A protein surface that mixes exposed hydrocarbon with polar and charged groups poses a double problem: a binder must cover the nonpolar patches without stripping water from charges it cannot pair. The largely helical site considered here is such a surface. It belongs to an anti-sigma factor antagonist from Actinophytocola sp., and the binder is a 113-residue nanobody. All structures and effects described are computed by structure prediction rather than measured, and real binding may differ.

Target sequence: MERVLLDLAQEMVGDAVVVRAAGEIDLVSAPEFRSHLERACAHATPPEHVVADLTGVSFLGSAGLSVLLDIDERCRNRHTPLRVVATSPGTVRPLQVTGLDRVLNVVASLTEVPRPR

Starting nanobody sequence: DVQLVESGGGLVQPGGSLRLSCAASESISSDDLMAWYRQGPGEQRELVAVIMAGNRTYYADSVKGRFTISRDNAKNMVYLLMSNLRPEDTAVYYCNRIGGDPWGQGTQVTVSS

In silico complex, binder last:
Amino acid sequence: MERVLLDLAQEMVGDAVVVRAAGEIDLVSAPEFRSHLERACAHATPPEHVVADLTGVSFLGSAGLSVLLDIDERCRNRHTPLRVVATSPGTVRPLQVTGLDRVLNVVASLTEVPRPR
Amino acid sequence: DVQLVESGGGLVQPGGSLRLSCAASESISSDDLMAWYRQGPGEQRELVAVIMAGNRTYYADSVKGRFTISRDNAKNMVYLLMSNLRPEDTAVYYCNRIGGDPWGQGTQVTVSS
């Protein structure tokens, strides 16, 4: 039985192409995380947006932060902006200590109104 | 513990250019995210630019198009080329790995006529 560090799923919720992640996002799992977000970004068309739902993520490493930054720029260029749902200490703390929570659109739930900017 | 030493700051007129350097005491992994931050008087330290694996870059909106981050892994160096400088760019500039601690002393950039 293969050990799975990260479970990923994609679904539509209203106008959002949602990528749900559960597990750990580290150097090993980041390529799969990137692939799913790239697919979601390519699939979304305005006025849709992309959501990286990290609610089930227990660890967000630097490789995962790199993916989020890259996908954020890509989604913005396509006018299908990225939102990041982060609620656990394993995701919120890395975003806060790096200052990326002020760069990425981080929200507490899928239904939260997007922050200005 | 990787030590980071920033240099290249100084006094420059509006519209001028500076290149900041960041020397690391040990090898920087090509997978590490390296960044420049800045801190103005009475403000929190803010992210300015990031360089990622494969030399992909990210810039704060306030500096996009004016600043360029680069790295030379063979020399353990990270650079920030700043052009078309404005008074609001006045700050102490710091370099670090994303998520890194401790911080260096920084290098002061002052943009004034």
């Amino acid at each position: 039985m293969e050990r799975v560090l990260l479970d990923l799923a994609q679904e539509m919720v209203g106008d959002a192409v949602v990528v749900r992640a559960a597990g750990e996002i580290d150097l090993v799992s980041a390529p799969e995380f990137r692939s799913h977000l790239e697919r979601a970004c390519a699939h979304a068309t305005p006025p849709e947006h992309v959501v990286a739902d990290l609610t089930g993520v227990s660890f967000l490493g630097s490789a995962g932060l790199s993916v989020l930054l890259d996908i954020d720029e890509r989604c913005r260029n396509r006018h299908t902006p990225l939102r990041v749902v982060a609620t656990s200490p394993g995701t919120v703390r890395p975003l806060q200590v790096t200052g990326l929570d002020r760069v990425l659109n981080v929200v507490a739930s899928l239904t939260e109104v997007p922050r200005p900017r | 513990d990787v030590q980071l030493v920033e240099s290249g700051g100084g006094l420059v007129q509006p519209g001028g250019s500076l290149r900041l350097s960041c020397a690391a005491s040990e090898s920087i992994s090509s997978d590490d995210l390296m960044a420049w931050y800045r801190q103005g008087p009475g403000e929190q330290r803010e992210l300015v630019a990031v360089i990622m694996a494969g030399n992909r870059t990210y810039y704060a909106d306030s500096v996009k198009g004016r600043f360029t981050i680069s790295r030379d892994n063979a020399k353990n160096m990270v650079y920030l080329l700043m052009s078309n400088l404005r008074p609001e760019d006045t700050a102490v500039y710091y370099c670090n790995r994303i998520g890194g601690d401790p911080w260096g002393q920084g290098t002061q950039v002052t943009v004034s006529s």

Residues are numbered sequentially along each chain, not by an antibody convention. In the starting model, the binder's L33 in CDR1 rests on target S66. From CDR2, V50, M52 and Y58 gather around target L69, while R56 forms a salt bridge with target D70. Framework Y37 and CDR3 I98 meet target T98, and the backbone of framework R45 hydrogen bonds to target R102. Each mutant is built on the current lead, initially this design, and compared with it.

## Mutant 1: L33W+T57R

The predicted interface of L33W+T57R is far worse than that of the current lead. Binder L33 lies against target S66, whereas T57 in CDR2 only grazes target E73. The mutant cannot be placed reliably on the target. A bulky indole may crowd the helix, but its effect cannot be separated from that of the arginine, and neither is kept.

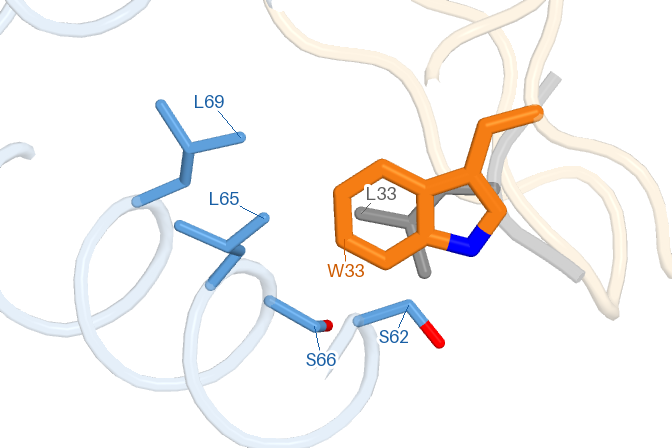
L33W beside target S62, L65, S66 and L69, with the old side chain in gray, the new one in orange and the target's residues in blue. Only one of the repeated predictions is pictured each time, with dashes for its possible hydrogen bonds; the text goes by what most predictions agree on, which may be fewer bonds.

## Mutant 2: Y58N

Once Y58N is made, the binder is expected to grip the target far more loosely. The CDR2 tyrosine covers target L69 and V103, and with asparagine no dependable binding arrangement emerges. A short polar amide probably cannot replace a broad ring over these hydrophobic side chains. Tyrosine stays.

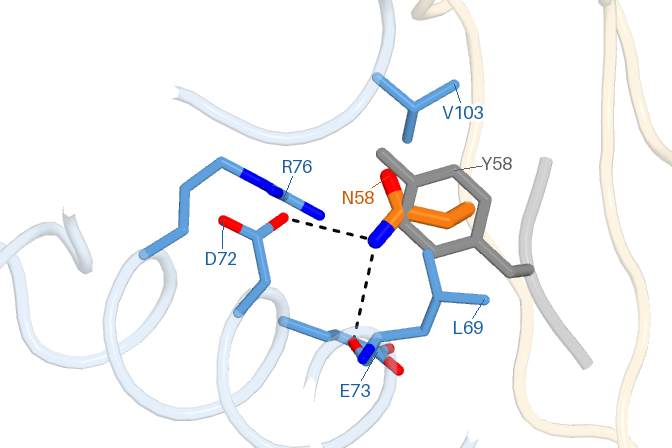
Y58N with target L69, D72, E73, R76 and V103.

## Mutant 3: I98L

Under I98L, interaction with the target is predicted to be favoured. Both isomers pack against target T98 from CDR3, and a salt bridge appears elsewhere, between framework D61 and target R76. Leucine branches one carbon farther from the backbone, which may let the binder settle differently without sacrificing nonpolar surface. This mutant becomes the current lead.

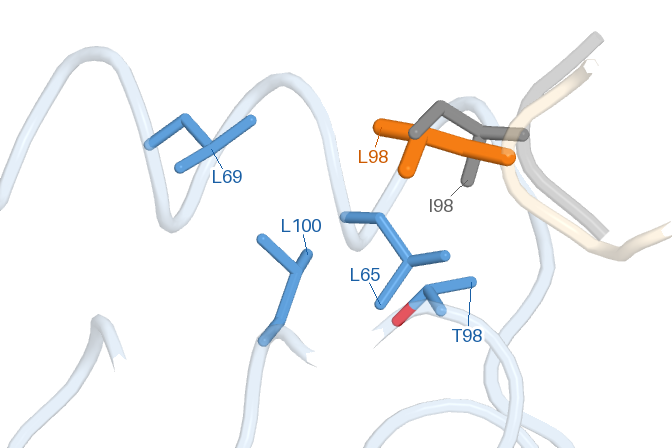
I98L among target L65, L69, T98 and L100.

## Mutant 4: G99D

G99D leaves predicted affinity about unchanged. The CDR3 glycine brushes target V97 and T98, and the aspartate retains only a faint contact with T98. A carboxylate at this margin can presumably remain in water, costing and contributing little. The current lead keeps its glycine.

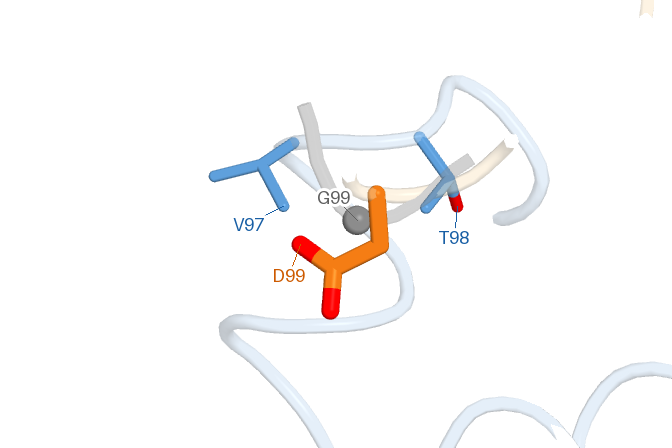
G99D near target V97 and T98.

## Mutant 5: L33K

According to the structural model, L33K greatly decreases binding. In the current lead, binder L33 sits against target S62 and S66; with lysine, the placement of the binder becomes uncertain. Neither serine offers a countercharge, so a long cationic side chain is probably hard to accommodate. The change is dropped.

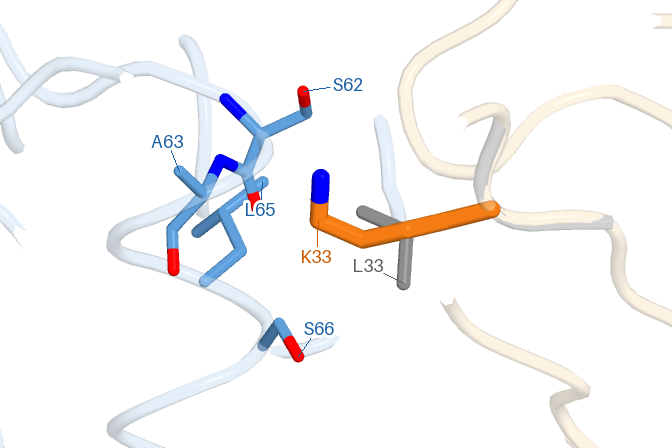
L33K laid onto the earlier design's pose, with target S62, A63, L65 and S66.

## Mutant 6: Y58Q

Following Y58Q, the binder is predicted to bind much more weakly. Binder Y58 now hydrogen bonds to target D72 and R76 as well as covering L69 and V103, but the glutamine mutant yields no trustworthy complex. Glutamine is longer than asparagine and can also hydrogen bond, so their shared outcome suggests a need for the ring. Y58 is retained.

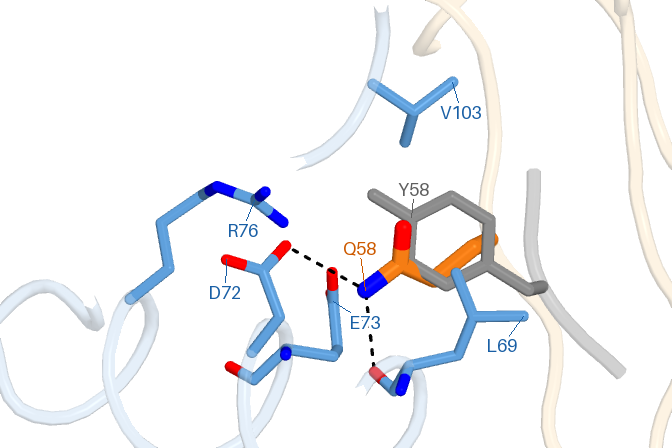
Y58Q with target L69, D72, E73, R76 and V103.

## Mutant 7: L33Y+L98T

With L33Y+L98T, the computed interface is far poorer than the current lead's. The two binder leucines meet target S62 and S66 from CDR1 and target T98 from CDR3, and their replacement leaves the docking unresolved. Added bulk at 33, lost hydrocarbon at 98, or both could be responsible. Neither change goes forward.

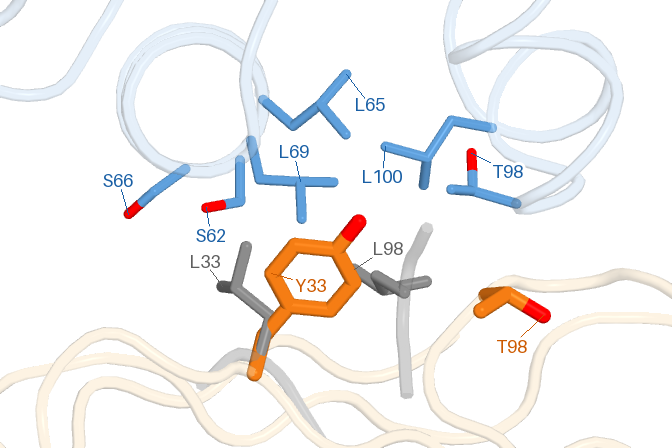
L33Y+L98T laid onto the earlier design's pose, with target S62, L65, S66, L69, T98 and L100.

## Mutant 8: L98P

With L98P in place, the modelled grip on the target is far looser. Binder L98 reaches target T98, whereas the proline mutant finds no convincing position. Proline shortens that reach, removes a backbone NH and may distort the base of CDR3. Leucine remains.

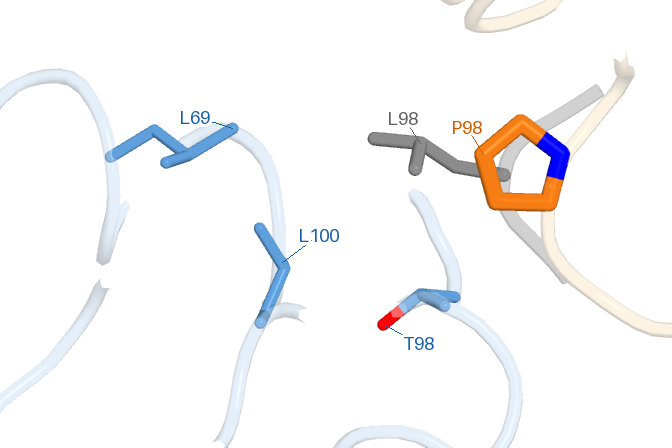
L98P laid onto the earlier design's pose, with target L69, T98 and L100.

## Mutant 9: M52K

Under M52K, predicted interaction with the target is strongly disfavoured. The CDR2 methionine lies across target S66 and L69, and no reliable complex is obtained with lysine. Although similarly long and flexible, lysine ends in a charge that may be costly to bury here, even with target D70 nearby. The change is set aside.

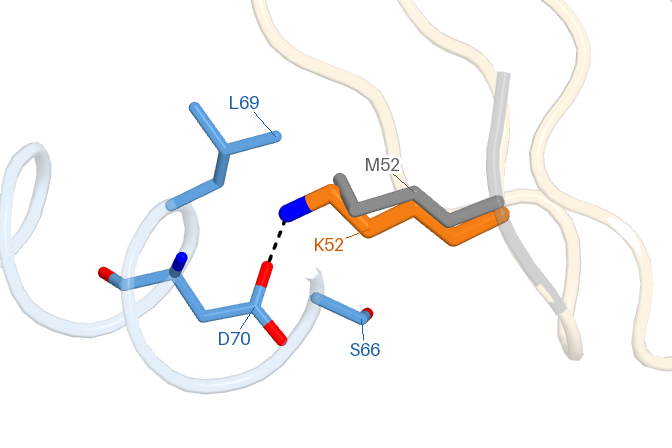
M52K beside target S66, L69 and D70.

## Mutant 10: L33P+G99D

L33P+G99D raises predicted affinity. Binder P33 keeps leucine's contact with target S62 but gives up S66, while D99 skims target V97 and T98 much as glycine does. Elsewhere, binder M52 loses its packing on target L69 and Y58 its hydrogen bond to target D72, so added contacts do not explain the gain.

Since G99D alone makes little difference on the same background, proline is the likelier cause, perhaps by stiffening CDR1 while presenting a compact side chain. Both changes enter the current lead.

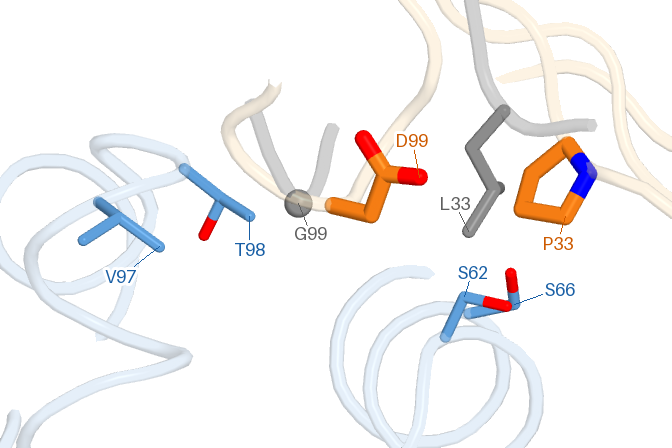
L33P+G99D with target S62, S66, V97 and T98.

## Mutant 11: P33I+Y58F

In the structural model, P33I+Y58F decreases binding. Binder I33 still meets target S62, and F58 still covers target L69 and V103. Binder Q44 even gains a hydrogen bond to target R102, while binder M52 and L98 pick up packing on target L69 and L65, respectively. These contacts do not account for the decline, which could reflect the loss of proline's rigidity or of tyrosine's hydroxyl. The current lead stands.

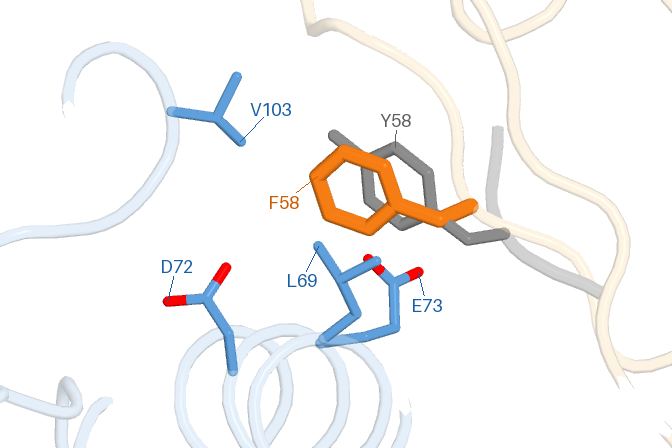
Y58F with target L69, D72, E73 and V103.

## Mutant 12: Y58T+L98Y

After Y58T+L98Y, binding is expected to be much weaker. In the current lead, binder Y58 covers target L69 and V103, and L98 lies in loose contact with target S62, L65, S66, T98 and L100. The mutant has no well-defined placement. Removing the ring at 58 could suffice, judging by the amide mutants, so the effect of tyrosine at 98 is unknown. Both changes are discarded.

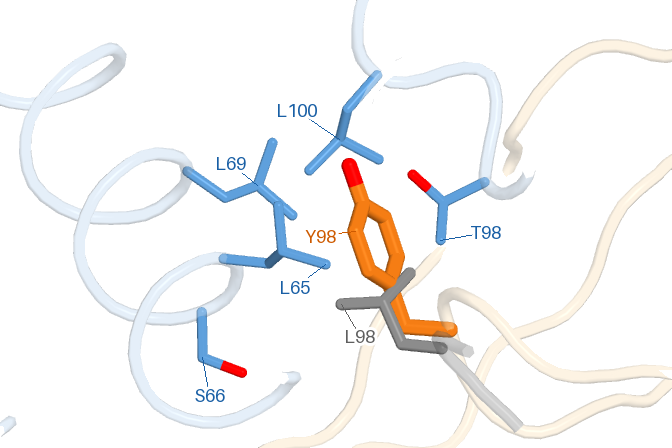
L98Y laid onto the earlier design's pose, with target L65, S66, L69, T98 and L100.

## Mutant 13: G100Y

The modelled interface of G100Y falls far below that of the current lead. Binder G100 in CDR3 makes only glancing contact with target V97 and T98, whereas tyrosine packs against V97. That added contact does not explain the outcome; the loop may depend on glycine's small size or backbone freedom. Glycine is kept.

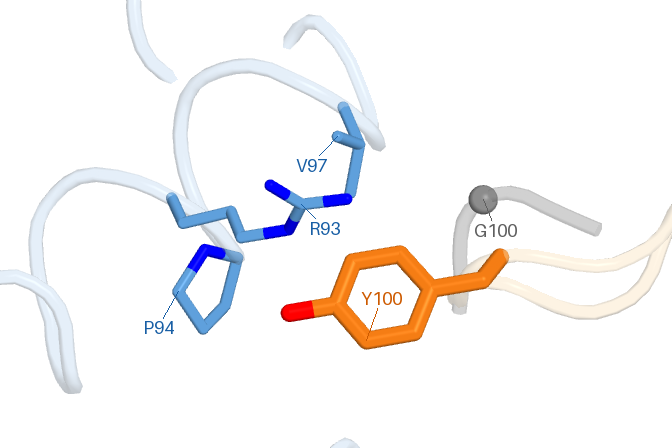
G100Y near target R93, P94 and V97.

## Mutant 14: M52F

Once M52F is introduced, the binder is predicted to hold the target far more loosely. Binder M52 rests on target S66, and phenylalanine touches both S66 and L69, so contacts alone give no reason for the loss. A rigid ring may fit the helix less well than a flexible thioether. Together with M52K, this suggests that both shape and neutrality matter, and methionine stays.

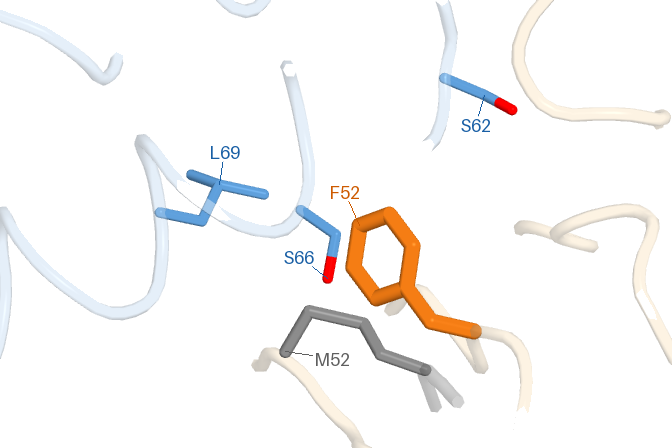
M52F against target S62, S66 and L69.

## Mutant 15: P33T

With P33T, the computed interaction is disfavoured. Binder T33 trades proline's packing on target S62 for a hydrogen bond to S66. Binder D99 gains contact with target S62, but binder R56 comes close to the like-charged target R74. The hydrogen bond apparently does not repay that repulsion or the loss of proline's constraint. P33 remains in the current lead.

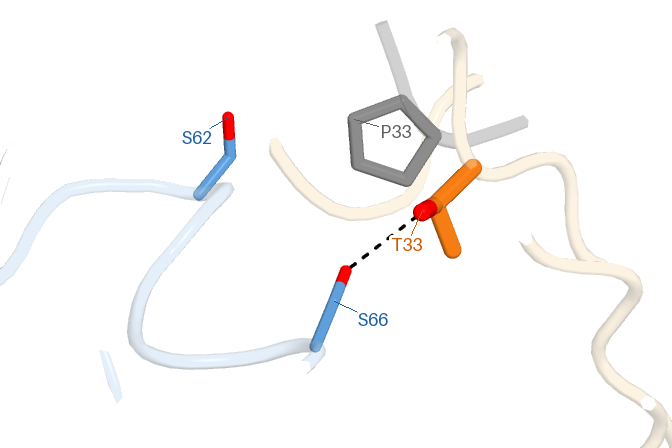
P33T beside target S62 and S66.

## Mutant 16: D31S

D31S keeps predicted affinity about where it is. The CDR1 aspartate has no persistent target contact in the current lead, and serine only just reaches L27 in a target loop. Binder L98 also gains packing on target L65, without evident benefit. Position 31 seems peripheral enough to accept either small polar residue, and the change is not adopted.

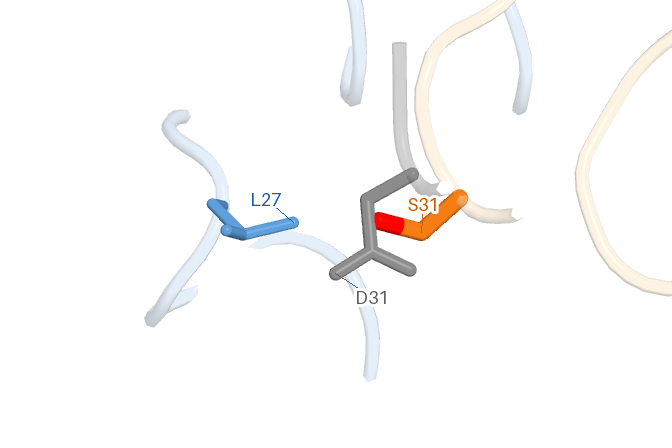
D31S near target L27.

## Mutant 17: M52Q+G100K

The structural model indicates that M52Q+G100K sharply decreases binding. Binder M52 lies on target S66 and G100 skirts target V97 and T98, but the mutant cannot be docked with any certainty. A polar amide may suit the helix poorly, or lysine may disturb CDR3. Each position has already proved sensitive alone, so the cause cannot be assigned, and neither change is retained.

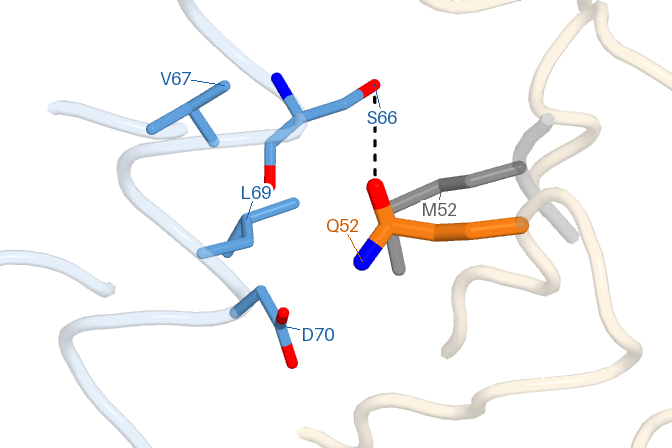
M52Q with target S66, V67, L69 and D70.

## Mutant 18: D101N

Following D101N, the binder is predicted to bind more strongly. Neither residue at this CDR3 position makes a lasting contact with the target, so direct contacts offer no explanation. The amide preserves aspartate's size while removing its charge, which might ease repulsion from the binder's own D99 or alter the loop's conformation. This mutant becomes the current lead.

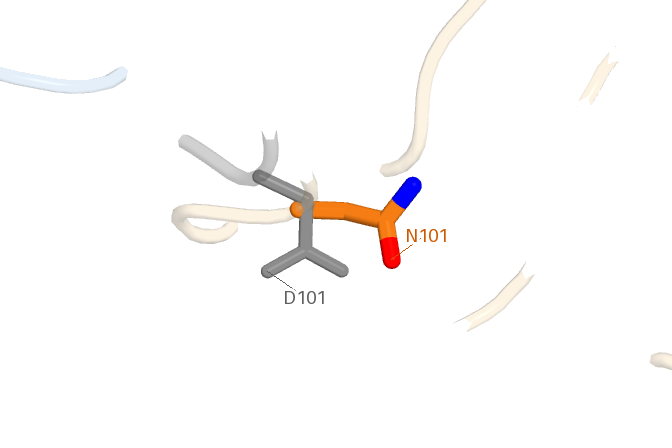
D101N, with no target residue close enough to be drawn.

## Mutant 19: V50N+L98M

For V50N+L98M, the predicted interface is far worse than the current lead's. Binder V50 in CDR2 packs against target L69, and L98 against target L65 and T98; the mutant gives no credible bound arrangement. Asparagine brings polarity to a hydrophobic contact, and methionine lacks leucine's branched shape, but neither is tested alone. Both are left out.

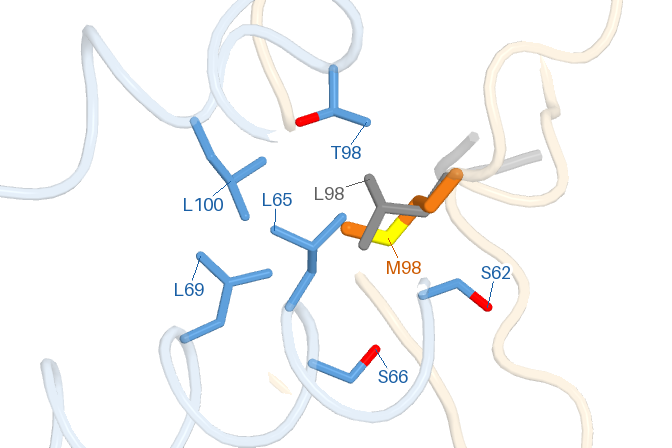
L98M among target S62, L65, S66, L69, T98 and L100.

## The resulting design and its site

The best design overall is mutant 18, which carries L33P+I98L+G99D+D101N. Its interface is predicted with confidence and is far better than that of the starting nanobody.

Final sequence: DVQLVESGGGLVQPGGSLRLSCAASESISSDDPMAWYRQGPGEQRELVAVIMAGNRTYYADSVKGRFTISRDNAKNMVYLLMSNLRPEDTAVYYCNRLDGNPWGQGTQVTVSS

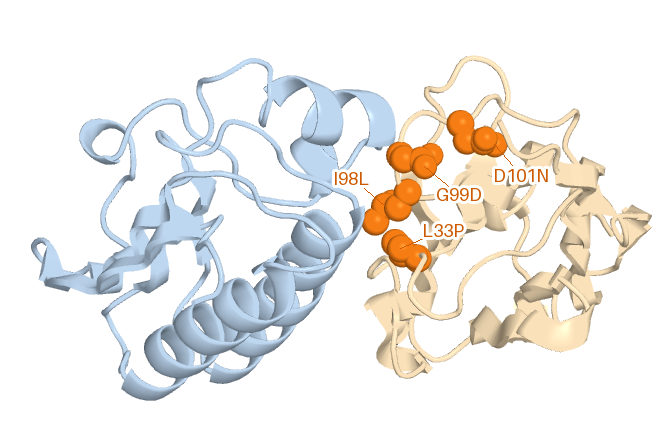
The whole final complex, with the target in pale blue, the binder in pale orange and the side chains that differ from the start as orange spheres.

The predictions favour close-fitting, largely nonpolar cover for the target's hydrophobic residues. Binder V50 and Y58 share target L69, Y58 and framework L47 share target V103, and binder L98 spans target L65 and T98. Position 58 appears to need an aromatic ring, with tyrosine the best supported, and position 98 prefers leucine to isoleucine or proline. Along the neighbouring helix surface, the preferred residues are a compact proline at 33, against target S62, and a flexible, neutral methionine at 52, against target S66 and D70.

Polar contacts complete the modelled interface, although none of the following binder residues is varied. Y37 hydrogen bonds to the backbone of target T98, the R45 backbone bonds to target R102, and R56 and D61 form salt bridges with target D70 and R76, respectively. Like charges persist between binder R56 and target R34, and between binder K64 and target R76. At the margins, binder positions 31 and 99 tolerate the small polar replacements tried, while CDR3 does best with glycine at 100 and asparagine at 101.

The predictions weigh against lysine at binder positions 33 and 52, large rings at 52 and 100, proline at 98, and polar amides in place of Y58. They favour a well-fitted hydrophobic centre bordered by paired charges, and give little reward to extra contact for its own sake.